The target was histidyl-tRNA synthetase from Bacilli.

Target sequence: MLALEEEGIELDIEENLDLFIVTMGDQADRYAVKLLNHLRHNGIKADKDYLQRKIKGQMKQADRLGAKFTIVIGDQELENNKIDVKNMTTGESETIELDALVEYFKK

Starting antibody Fv, numbered sequentially along each chain: VH: EVQLQQSGPELVKPGASVKMSCKASGYTFNREQMHWVKQKPGQGLEWIGYIIPEIGEIKYNEKFKGKATLTSDKSSSTAYMELSSLTSEDSAVYYCARGHTLDYWGQGTLVTVSA VL: DIVMTQSPATLSVTPGDRVSLSCRASQSIIFWLHWYRQKSHESPRLLIKYAEALESGIPSRFSGSGSGSDFTLSINSVEPEDVGVYYCQNDFTASLTFGSGTKLEIK

Modelled complex:
Amino acid sequence: MLALEEEGIELDIEENLDLFIVTMGDQADRYAVKLLNHLRHNGIKADKDYLQRKIKGQMKQADRLGAKFTIVIGDQELENNKIDVKNMTTGESETIELDALVEYFKK
Amino acid sequence: EVQLQQSGPELVKPGASVKMSCKASGYTFNREQMHWVKQKPGQGLEWIGYIIPEIGEIKYNEKFKGKATLTSDKSSSTAYMELSSLTSEDSAVYYCARGHTLDYWGQGTLVTVSA
Amino acid sequence: DIVMTQSPATLSVTPGDRVSLSCRASQSIIFWLHWYRQKSHESPRLLIKYAEALESGIPSRFSGSGSGSDFTLSINSVEPEDVGVYYCQNDFTASLTFGSGTKLEIK
Repeated sequence: MLALEEEGIELDIEENLDLFIVTMGDQADRYAVKLLNHLRHNGIKADKDYLQRKIKGQMKQADRLGAKFTIVIGDQELENNKIDVKNMTTGESETIELDALVEYFKK
Repeated sequence: EVQLQQSGPELVKPGASVKMSCKASGYTFNREQMHWVKQKPGQGLEWIGYIIPEIGEIKYNEKFKGKATLTSDKSSSTAYMELSSLTSEDSAVYYCARGHTLDYWGQGTLVTVSA
Repeated sequence: DIVMTQSPATLSVTPGDRVSLSCRASQSIIFWLHWYRQKSHESPRLLIKYAEALESGIPSRFSGSGSGSDFTLSINSVEPEDVGVYYCQNDFTASLTFGSGTKLEIK
């Protein structure tokens, strides 16, 4: 049998991220490393750019990786402890506190 | 290659309804937003709403609630918009466009409301 | 609703000029801003997404800048084919809004 499928075996490999973290500025970039590790420890498929690219390069990565959600962290978000979580499927944005991100994705 | 092919022009009378189509090809229709945009002659762009076929999610601009109805047919990869209770203010070109970045647009459907 | 204000309403230029088109949002939309050009009797065409990211197939003379509430589309050396109406569009929430457009004309 030359079928691409074997009985009971799925060939679909999921590569989509739950969350891509976009950063604006050096402080946000350093913070995002810690945040990323925290999210991953809690089972959330998250990533960020490691090459300090501008927004254009970061969004290209988010698109390539199929990110379901995106957040943007800059100095204001750090100071206010608030971010907008954007659902890339529906376009809806929800303002939450930075420390509520794990809870947001576990619900 | 992504293509959005819209139905042809419509000449309709006031008070009637019209239903137009947008047939998609070259991508996974079900998972992407399909937006609708109005443009009156010589005027700017006005967002009507979107539909996401896979989950049935629909969002309307408040201005168009009760005027526009968005539906889709997954099997034919076709999005539809119906306009009801037509008036001369509904005379416009109506576009469908894909995704939250509106990266691909249909060619437009001209609706003319005339007594 | 987020109001998008474009200026100028009309811009008349000579081929080769460098031009800048302004788009201002009524609140911060971070970088969730896209630019389109509509040539006479054609559908709009995406030029720039996420404020700065040039869409594939768009000439490099086009660029975008800005974040927060103030955004600029620049054409480094205008060509006759650039005639049309340029729209900015808010994508910060699921309820999209367009600016009123800037008409670019050749003298």

All structures and effects described here came from computational prediction, and none was confirmed by experiment.

## Candidate 1: VL Tyr50

Mutating VL tyrosine 50 to alanine made the modelled interface deteriorate sharply. In CDR-L2, the tyrosine had rested against target Met59 and Asp63 and hydrogen-bonded to the latter. The variant could not be placed reliably, probably because a methyl group left that surface uncovered.

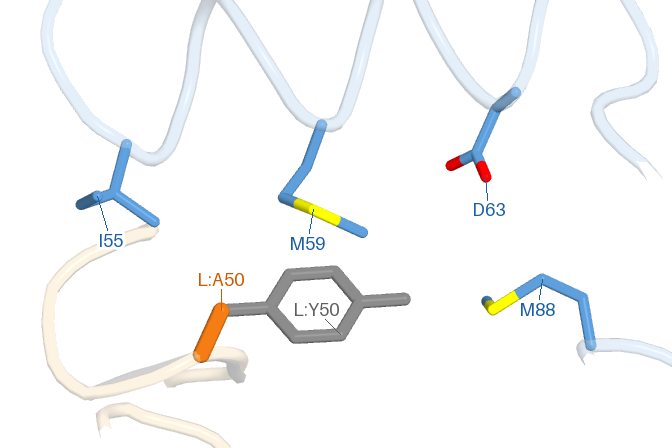
VL tyrosine 50 (gray, old) to alanine (orange, new), with target Ile55, Met59, Asp63 and Met88 (blue). The close-ups each come from a single predicted structure, whose polar contacts are dashed; a bond that most other predictions lack is treated as absent in the text.

## Candidate 2: VH Gln33

VH glutamine 33 to histidine was disfavored by the calculation. This CDR-H1 glutamine had hydrogen-bonded to the target backbone at loop residues Thr89 and Thr90. The variant's pose was uncertain, but a rigid ring may have been unable to reproduce the flexible amide's geometry.

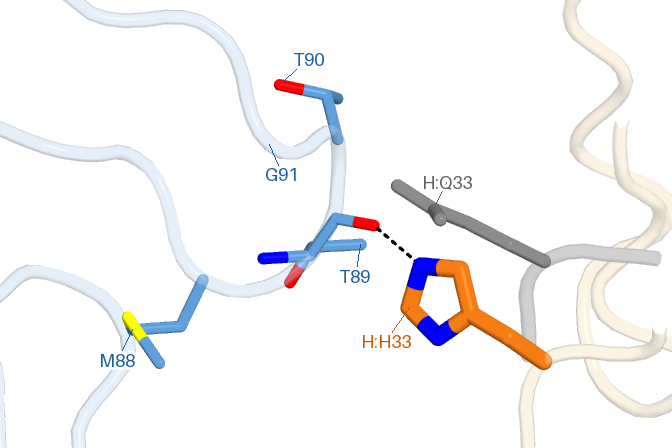
VH glutamine 33 to histidine, with target Met88, Thr89, Thr90 and Gly91.

## Candidate 3: VL Tyr50

With VL tyrosine 50 changed to arginine, the design was expected to be a much weaker binder. Arginine could in principle pair with target Asp63, yet no dependable pose emerged. Together with the alanine result, this suggested that the aromatic ring against target Met59 mattered.

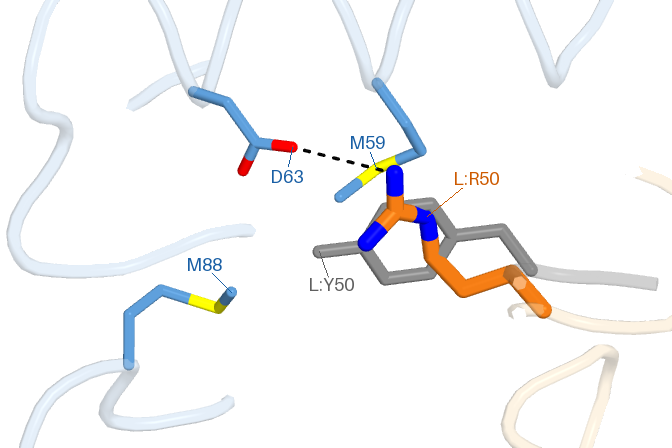
VL tyrosine 50 to arginine, with target Met59, Asp63 and Met88.

## Candidate 4: VH Arg31

VH arginine 31 to aspartate left the modelled interface essentially unchanged. Neither residue made lasting contact with the target from this CDR-H1 position, which likely explained why a charge reversal was tolerated. The arginine was kept.

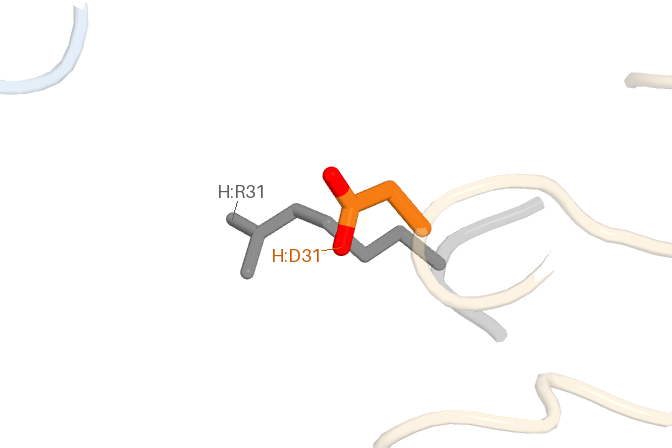
VH arginine 31 to aspartate, with no target residue near enough to draw.

## Candidate 5: VL Phe31

The calculation strongly disfavored VL phenylalanine 31 to lysine. The CDR-L1 ring had sat in a hydrophobic patch formed by target strand residues Val22 and Val72 and helix residues Ile55 and Met59. The variant had no trustworthy placement, consistent with the cost of burying a charge among nonpolar groups.

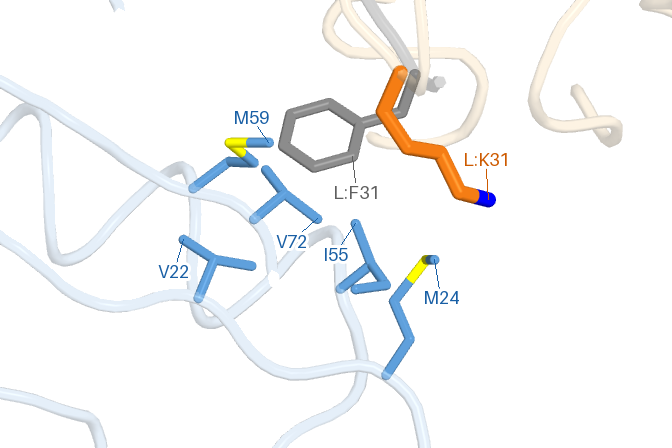
VL phenylalanine 31 to lysine, with target Val22, Met24, Ile55, Met59 and Val72.

## Candidate 6: VL Phe31

Changing VL phenylalanine 31 to serine also gave a far weaker predicted binder. Again the pose was unresolved. Small, polar serine would leave the same patch unfilled, so avoiding a charge was apparently not enough.

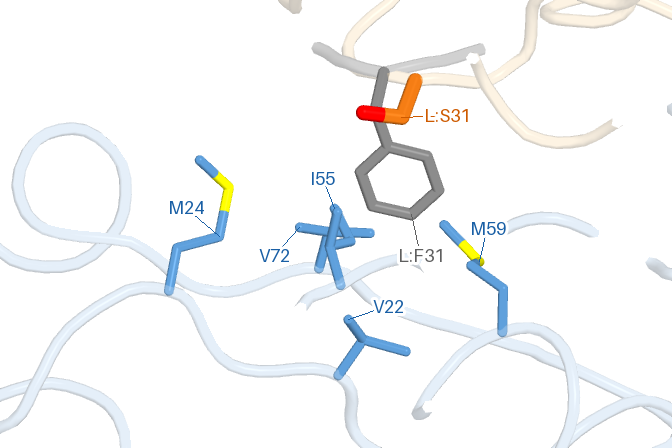
VL phenylalanine 31 to serine, with target Val22, Met24, Ile55, Met59 and Val72.

## Candidate 7: VL Ala94

The modelled interface deteriorated greatly when VL alanine 94 became proline. This CDR-L3 alanine had lain against target Gly91 and Glu92, forming a backbone-to-backbone hydrogen bond with Gly91. Proline lacks an amide hydrogen and restricts the backbone, and either could have disrupted that pairing, although the variant's pose was too uncertain to tell.

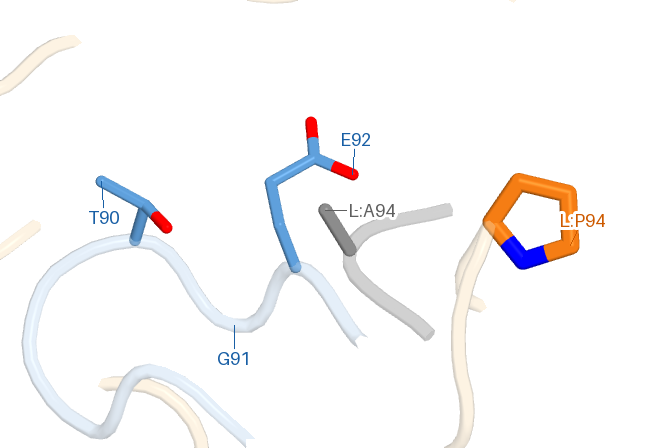
VL alanine 94 to proline, laid onto the earlier design's pose, with target Thr90, Gly91 and Glu92.

## Candidate 8: VL Glu52

VL glutamate 52 to alanine was heavily disfavored by the calculation. The CDR-L2 glutamate had only grazed target Lys56, yet the variant could not be positioned with confidence. Lost electrostatic attraction was possible, but the contacts did not explain so large an effect.

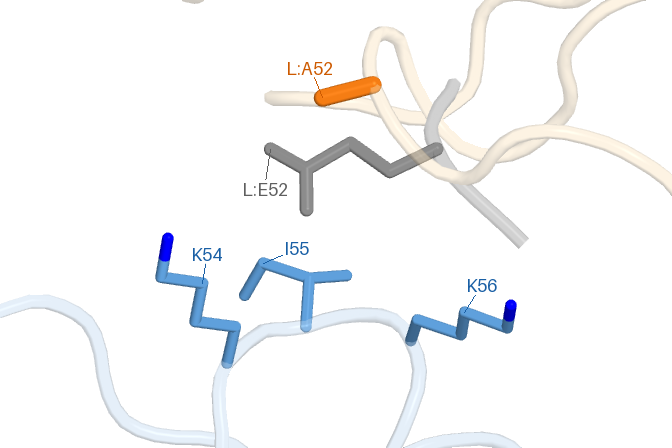
VL glutamate 52 to alanine, with target Lys54, Ile55 and Lys56.

## Candidate 9: VH Gln33

Replacing VH glutamine 33 with glutamate was expected to weaken binding greatly. No reliable pose was found. Glutamate has nearly the same shape but is charged and cannot donate hydrogen bonds. With the histidine result, this suggested that the backbone of target Thr89 and Thr90 needed a well-placed neutral donor.

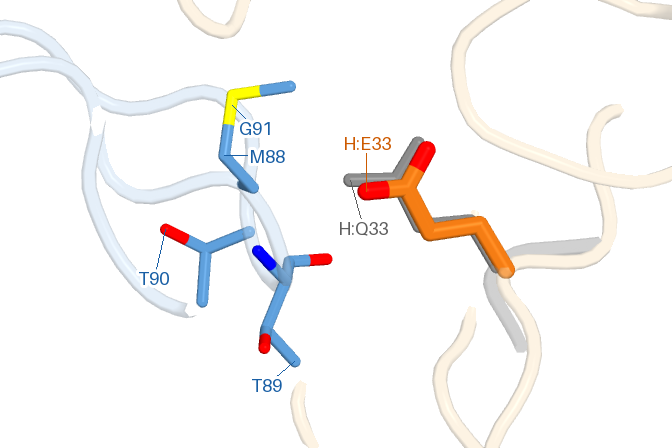
VH glutamine 33 to glutamate, laid onto the earlier design's pose, with target Met88, Thr89, Thr90 and Gly91.

## Candidate 10: VL Phe92

The calculation was indifferent to VL phenylalanine 92 to isoleucine. This CDR-L3 position kept its backbone hydrogen bonds to target Lys86 and Ser93 but no longer leaned on Asp84. The salt bridge from VL Asp91 to target Lys86 also disappeared. Neither lost contact seemed essential, and the starting design remained the running best.

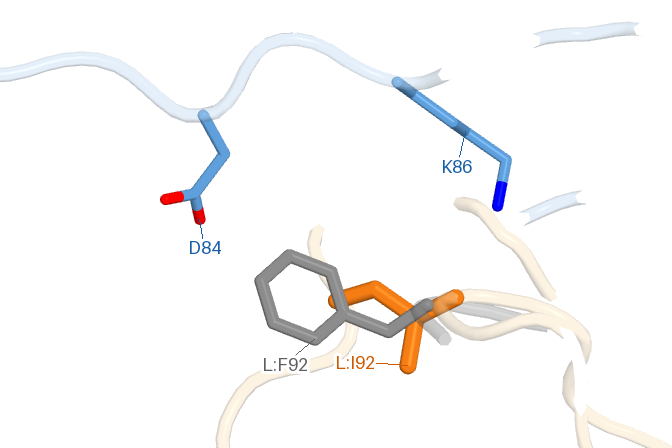
VL phenylalanine 92 to isoleucine, with target Asp84 and Lys86.

## Candidate 11: VL Phe31

VL phenylalanine 31 to tyrosine caused a steep deterioration of the modelled interface. Adding just a hydroxyl left the pose in doubt. The patch around target Val22, Ile55, Met59 and Val72 probably offered it neither room nor a polar partner. Like lysine and serine, tyrosine brought polarity to a site that appeared to reject it.

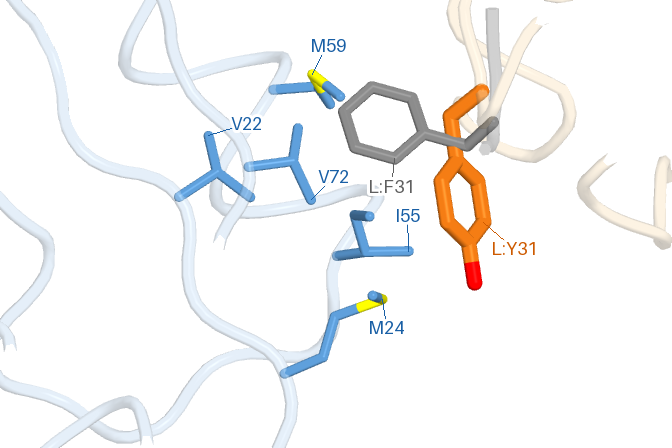
VL phenylalanine 31 to tyrosine, with target Val22, Met24, Ile55, Met59 and Val72.

## Candidate 12: VH Ile55

With VH isoleucine 55 changed to leucine, the modelled interface improved. The CDR-H2 isoleucine had made no persistent target contact, whereas leucine just brushed target Thr89. Elsewhere, VL Tyr50 lost its hydrogen bond to target Asp63. Leucine's different branching may have suited the interface edge, though so light a contact hardly explained the gain. This design became the running best.

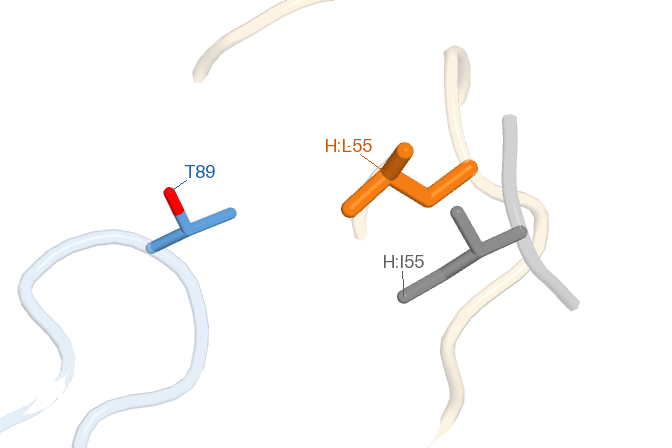
VH isoleucine 55 to leucine, with target Thr89.

## Candidate 13: VL Asp91

Against the new running best, VL aspartate 91 to arginine was expected to be a far weaker binder. The CDR-L3 aspartate had engaged target Lys86 through a salt bridge and a backbone hydrogen bond. The variant had no credible pose, plausibly because a bulky positive side chain crowded and repelled that lysine.

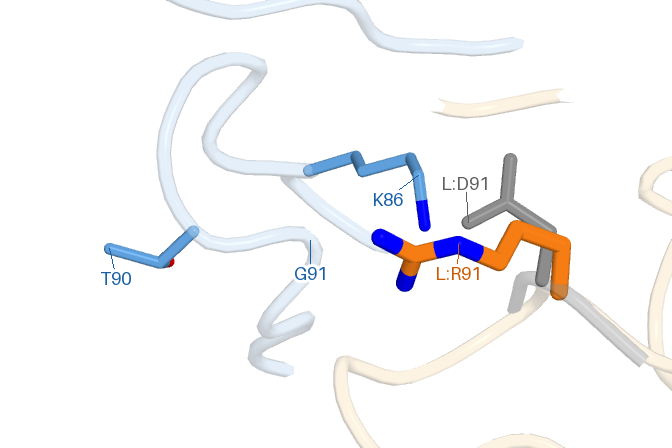
VL aspartate 91 to arginine, with target Lys86, Thr90 and Gly91.

## Candidate 14: VL Phe92

VL phenylalanine 92 to tyrosine made no appreciable difference to the modelled interface. A hydrogen bond to target Asp84 replaced the ring's packing there, and the backbone bonds to Lys86 and Ser93 persisted. VL Tyr50 regained its hydrogen bond and packing with target Asp63, while VL Asp91 lost its salt bridge. These changes may have offset each other, and the mutation was not carried forward.

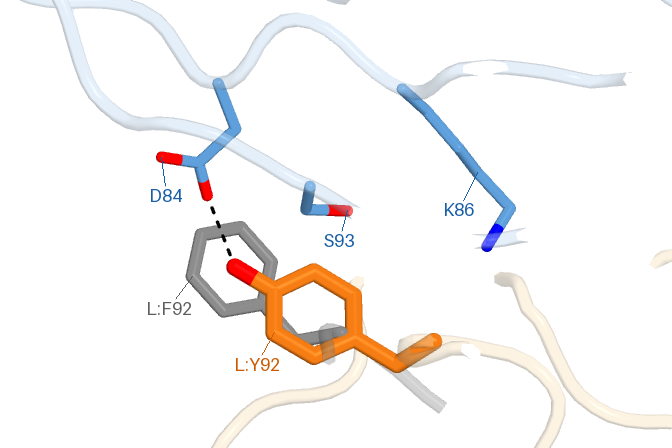
VL phenylalanine 92 to tyrosine, with target Asp84, Lys86 and Ser93.

## Candidate 15: VL Asp91

The calculation favored VL aspartate 91 to asparagine. The backbone hydrogen bond to target Lys86 survived, but the salt bridge went, as did the contact between VL Trp32 and target Thr70. These losses did not explain the improvement. A neutral amide may have been cheaper to desolvate than a carboxylate, without arginine's bulk or repulsion. The mutation joined VH Leu55 in the running best.

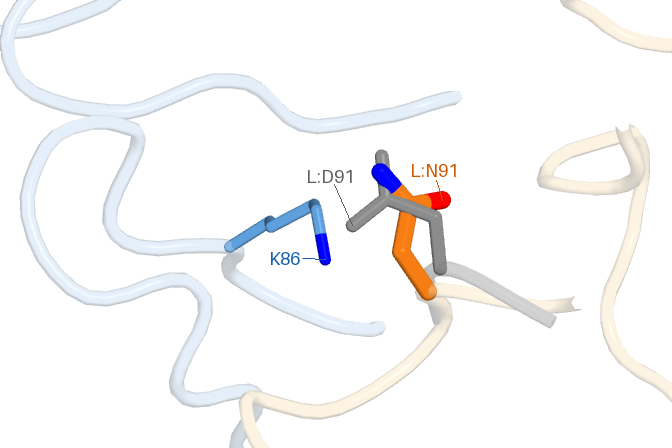
VL aspartate 91 to asparagine, with target Lys86.

## Candidate 16: VH Asp103

Mutating VH aspartate 103 to glutamate produced a stronger predicted binder. Neither side chain at this CDR-H3 position touched the target consistently, so the contacts offered no explanation. An indirect effect on loop shape was conceivable. The mutation was added to the running best.

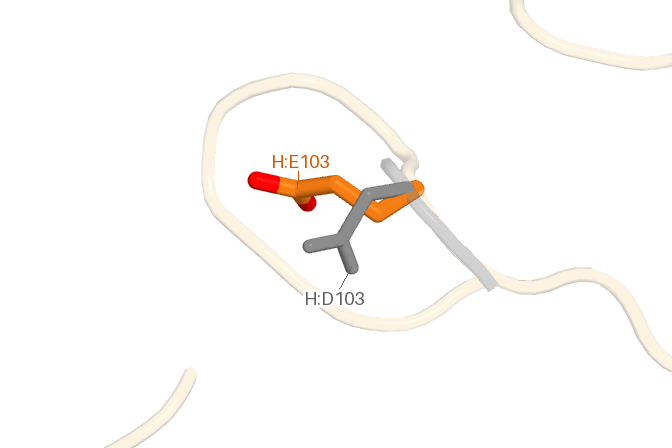
VH aspartate 103 to glutamate, with no target residue near enough to draw.

## Candidate 17: VL Phe92

VL phenylalanine 92 to tyrosine, now alongside VL Asn91 and VH Glu103, made the modelled interface deteriorate. Tyrosine kept the packing on target Asp84 and the backbone bond to Lys86, and added a hydrogen bond to Asp84 and a backbone bond to Ser93. However, VH His100 lost its hydrogen bond to the backbone of target Met88 and its packing against Thr89. That loss may have outweighed the local gains, making a previously neutral mutation costly. Phenylalanine stayed.

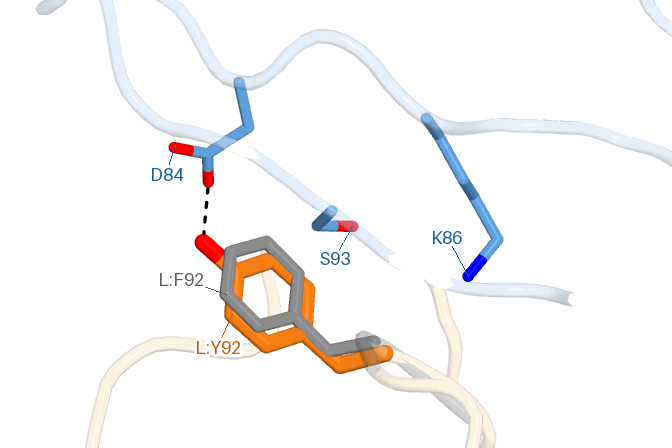
VL phenylalanine 92 to tyrosine, with target Asp84, Lys86 and Ser93.

## Candidate 18: VL Thr93

Predicted binding was about the same after VL threonine 93 became asparagine. Both CDR-L3 side chains only skimmed target Lys86, Gly91 and Ser93, so exchanging small polar residues probably altered little. Threonine was retained.

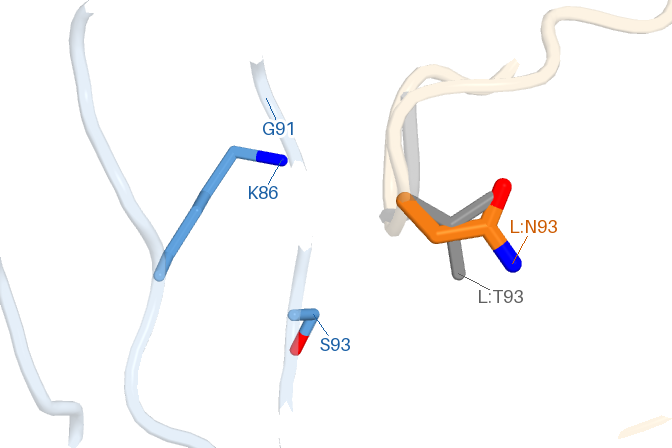
VL threonine 93 to asparagine, with target Lys86, Gly91 and Ser93.

## Final design and target preferences

The best design was candidate 16, carrying VH isoleucine 55 to leucine, VL aspartate 91 to asparagine and VH aspartate 103 to glutamate. It had a confidently modelled interface and was expected to be a much stronger binder than the start.

Final sequence: VH: EVQLQQSGPELVKPGASVKMSCKASGYTFNREQMHWVKQKPGQGLEWIGYIIPELGEIKYNEKFKGKATLTSDKSSSTAYMELSSLTSEDSAVYYCARGHTLEYWGQGTLVTVSA VL: DIVMTQSPATLSVTPGDRVSLSCRASQSIIFWLHWYRQKSHESPRLLIKYAEALESGIPSRFSGSGSGSDFTLSINSVEPEDVGVYYCQNNFTASLTFGSGTKLEIK

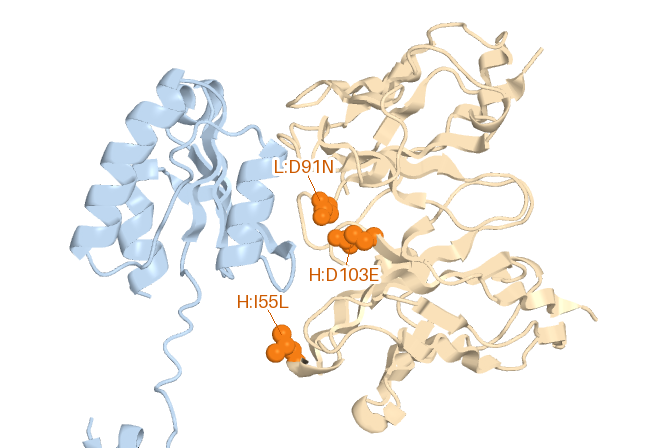
The whole final complex, with the target pale blue, the binder pale orange and side chains differing from the start as orange spheres.

The predictions favored a nonpolar aromatic at VL 31, where phenylalanine filled the patch of target Val22, Met24, Ile55, Met59 and Val72. They also favored tyrosine at VL 50, whose ring finally lay against target Ile55 and Met59 and whose bond to Asp63 appeared dispensable. VL Ile30 and Trp32 extended this hydrophobic surface but were never varied.

Along the target's strands and loop from Lys86 to Glu92, the predictions favored hydrogen bonding that involved backbone atoms. Glutamine at VH 33 met target Thr89 and Thr90, alanine at VL 94 paired with Gly91, and small, neutral asparagine at VL 91 suited Lys86. VH Tyr50 and His100 added bonds to the target backbone, and VH Lys59 formed a salt bridge with target Glu92, though these positions were untested. At the margins, VH Leu55 and Glu103 were preferred for unclear reasons.

The calculation disfavored polar side chains at VL 31, alanine or arginine at VL 50, alanine at VL 52, arginine at VL 91, proline at VL 94, and histidine or glutamate at VH 33. Tyrosine at VL 92 was neutral at best, despite its extra hydrogen bonding.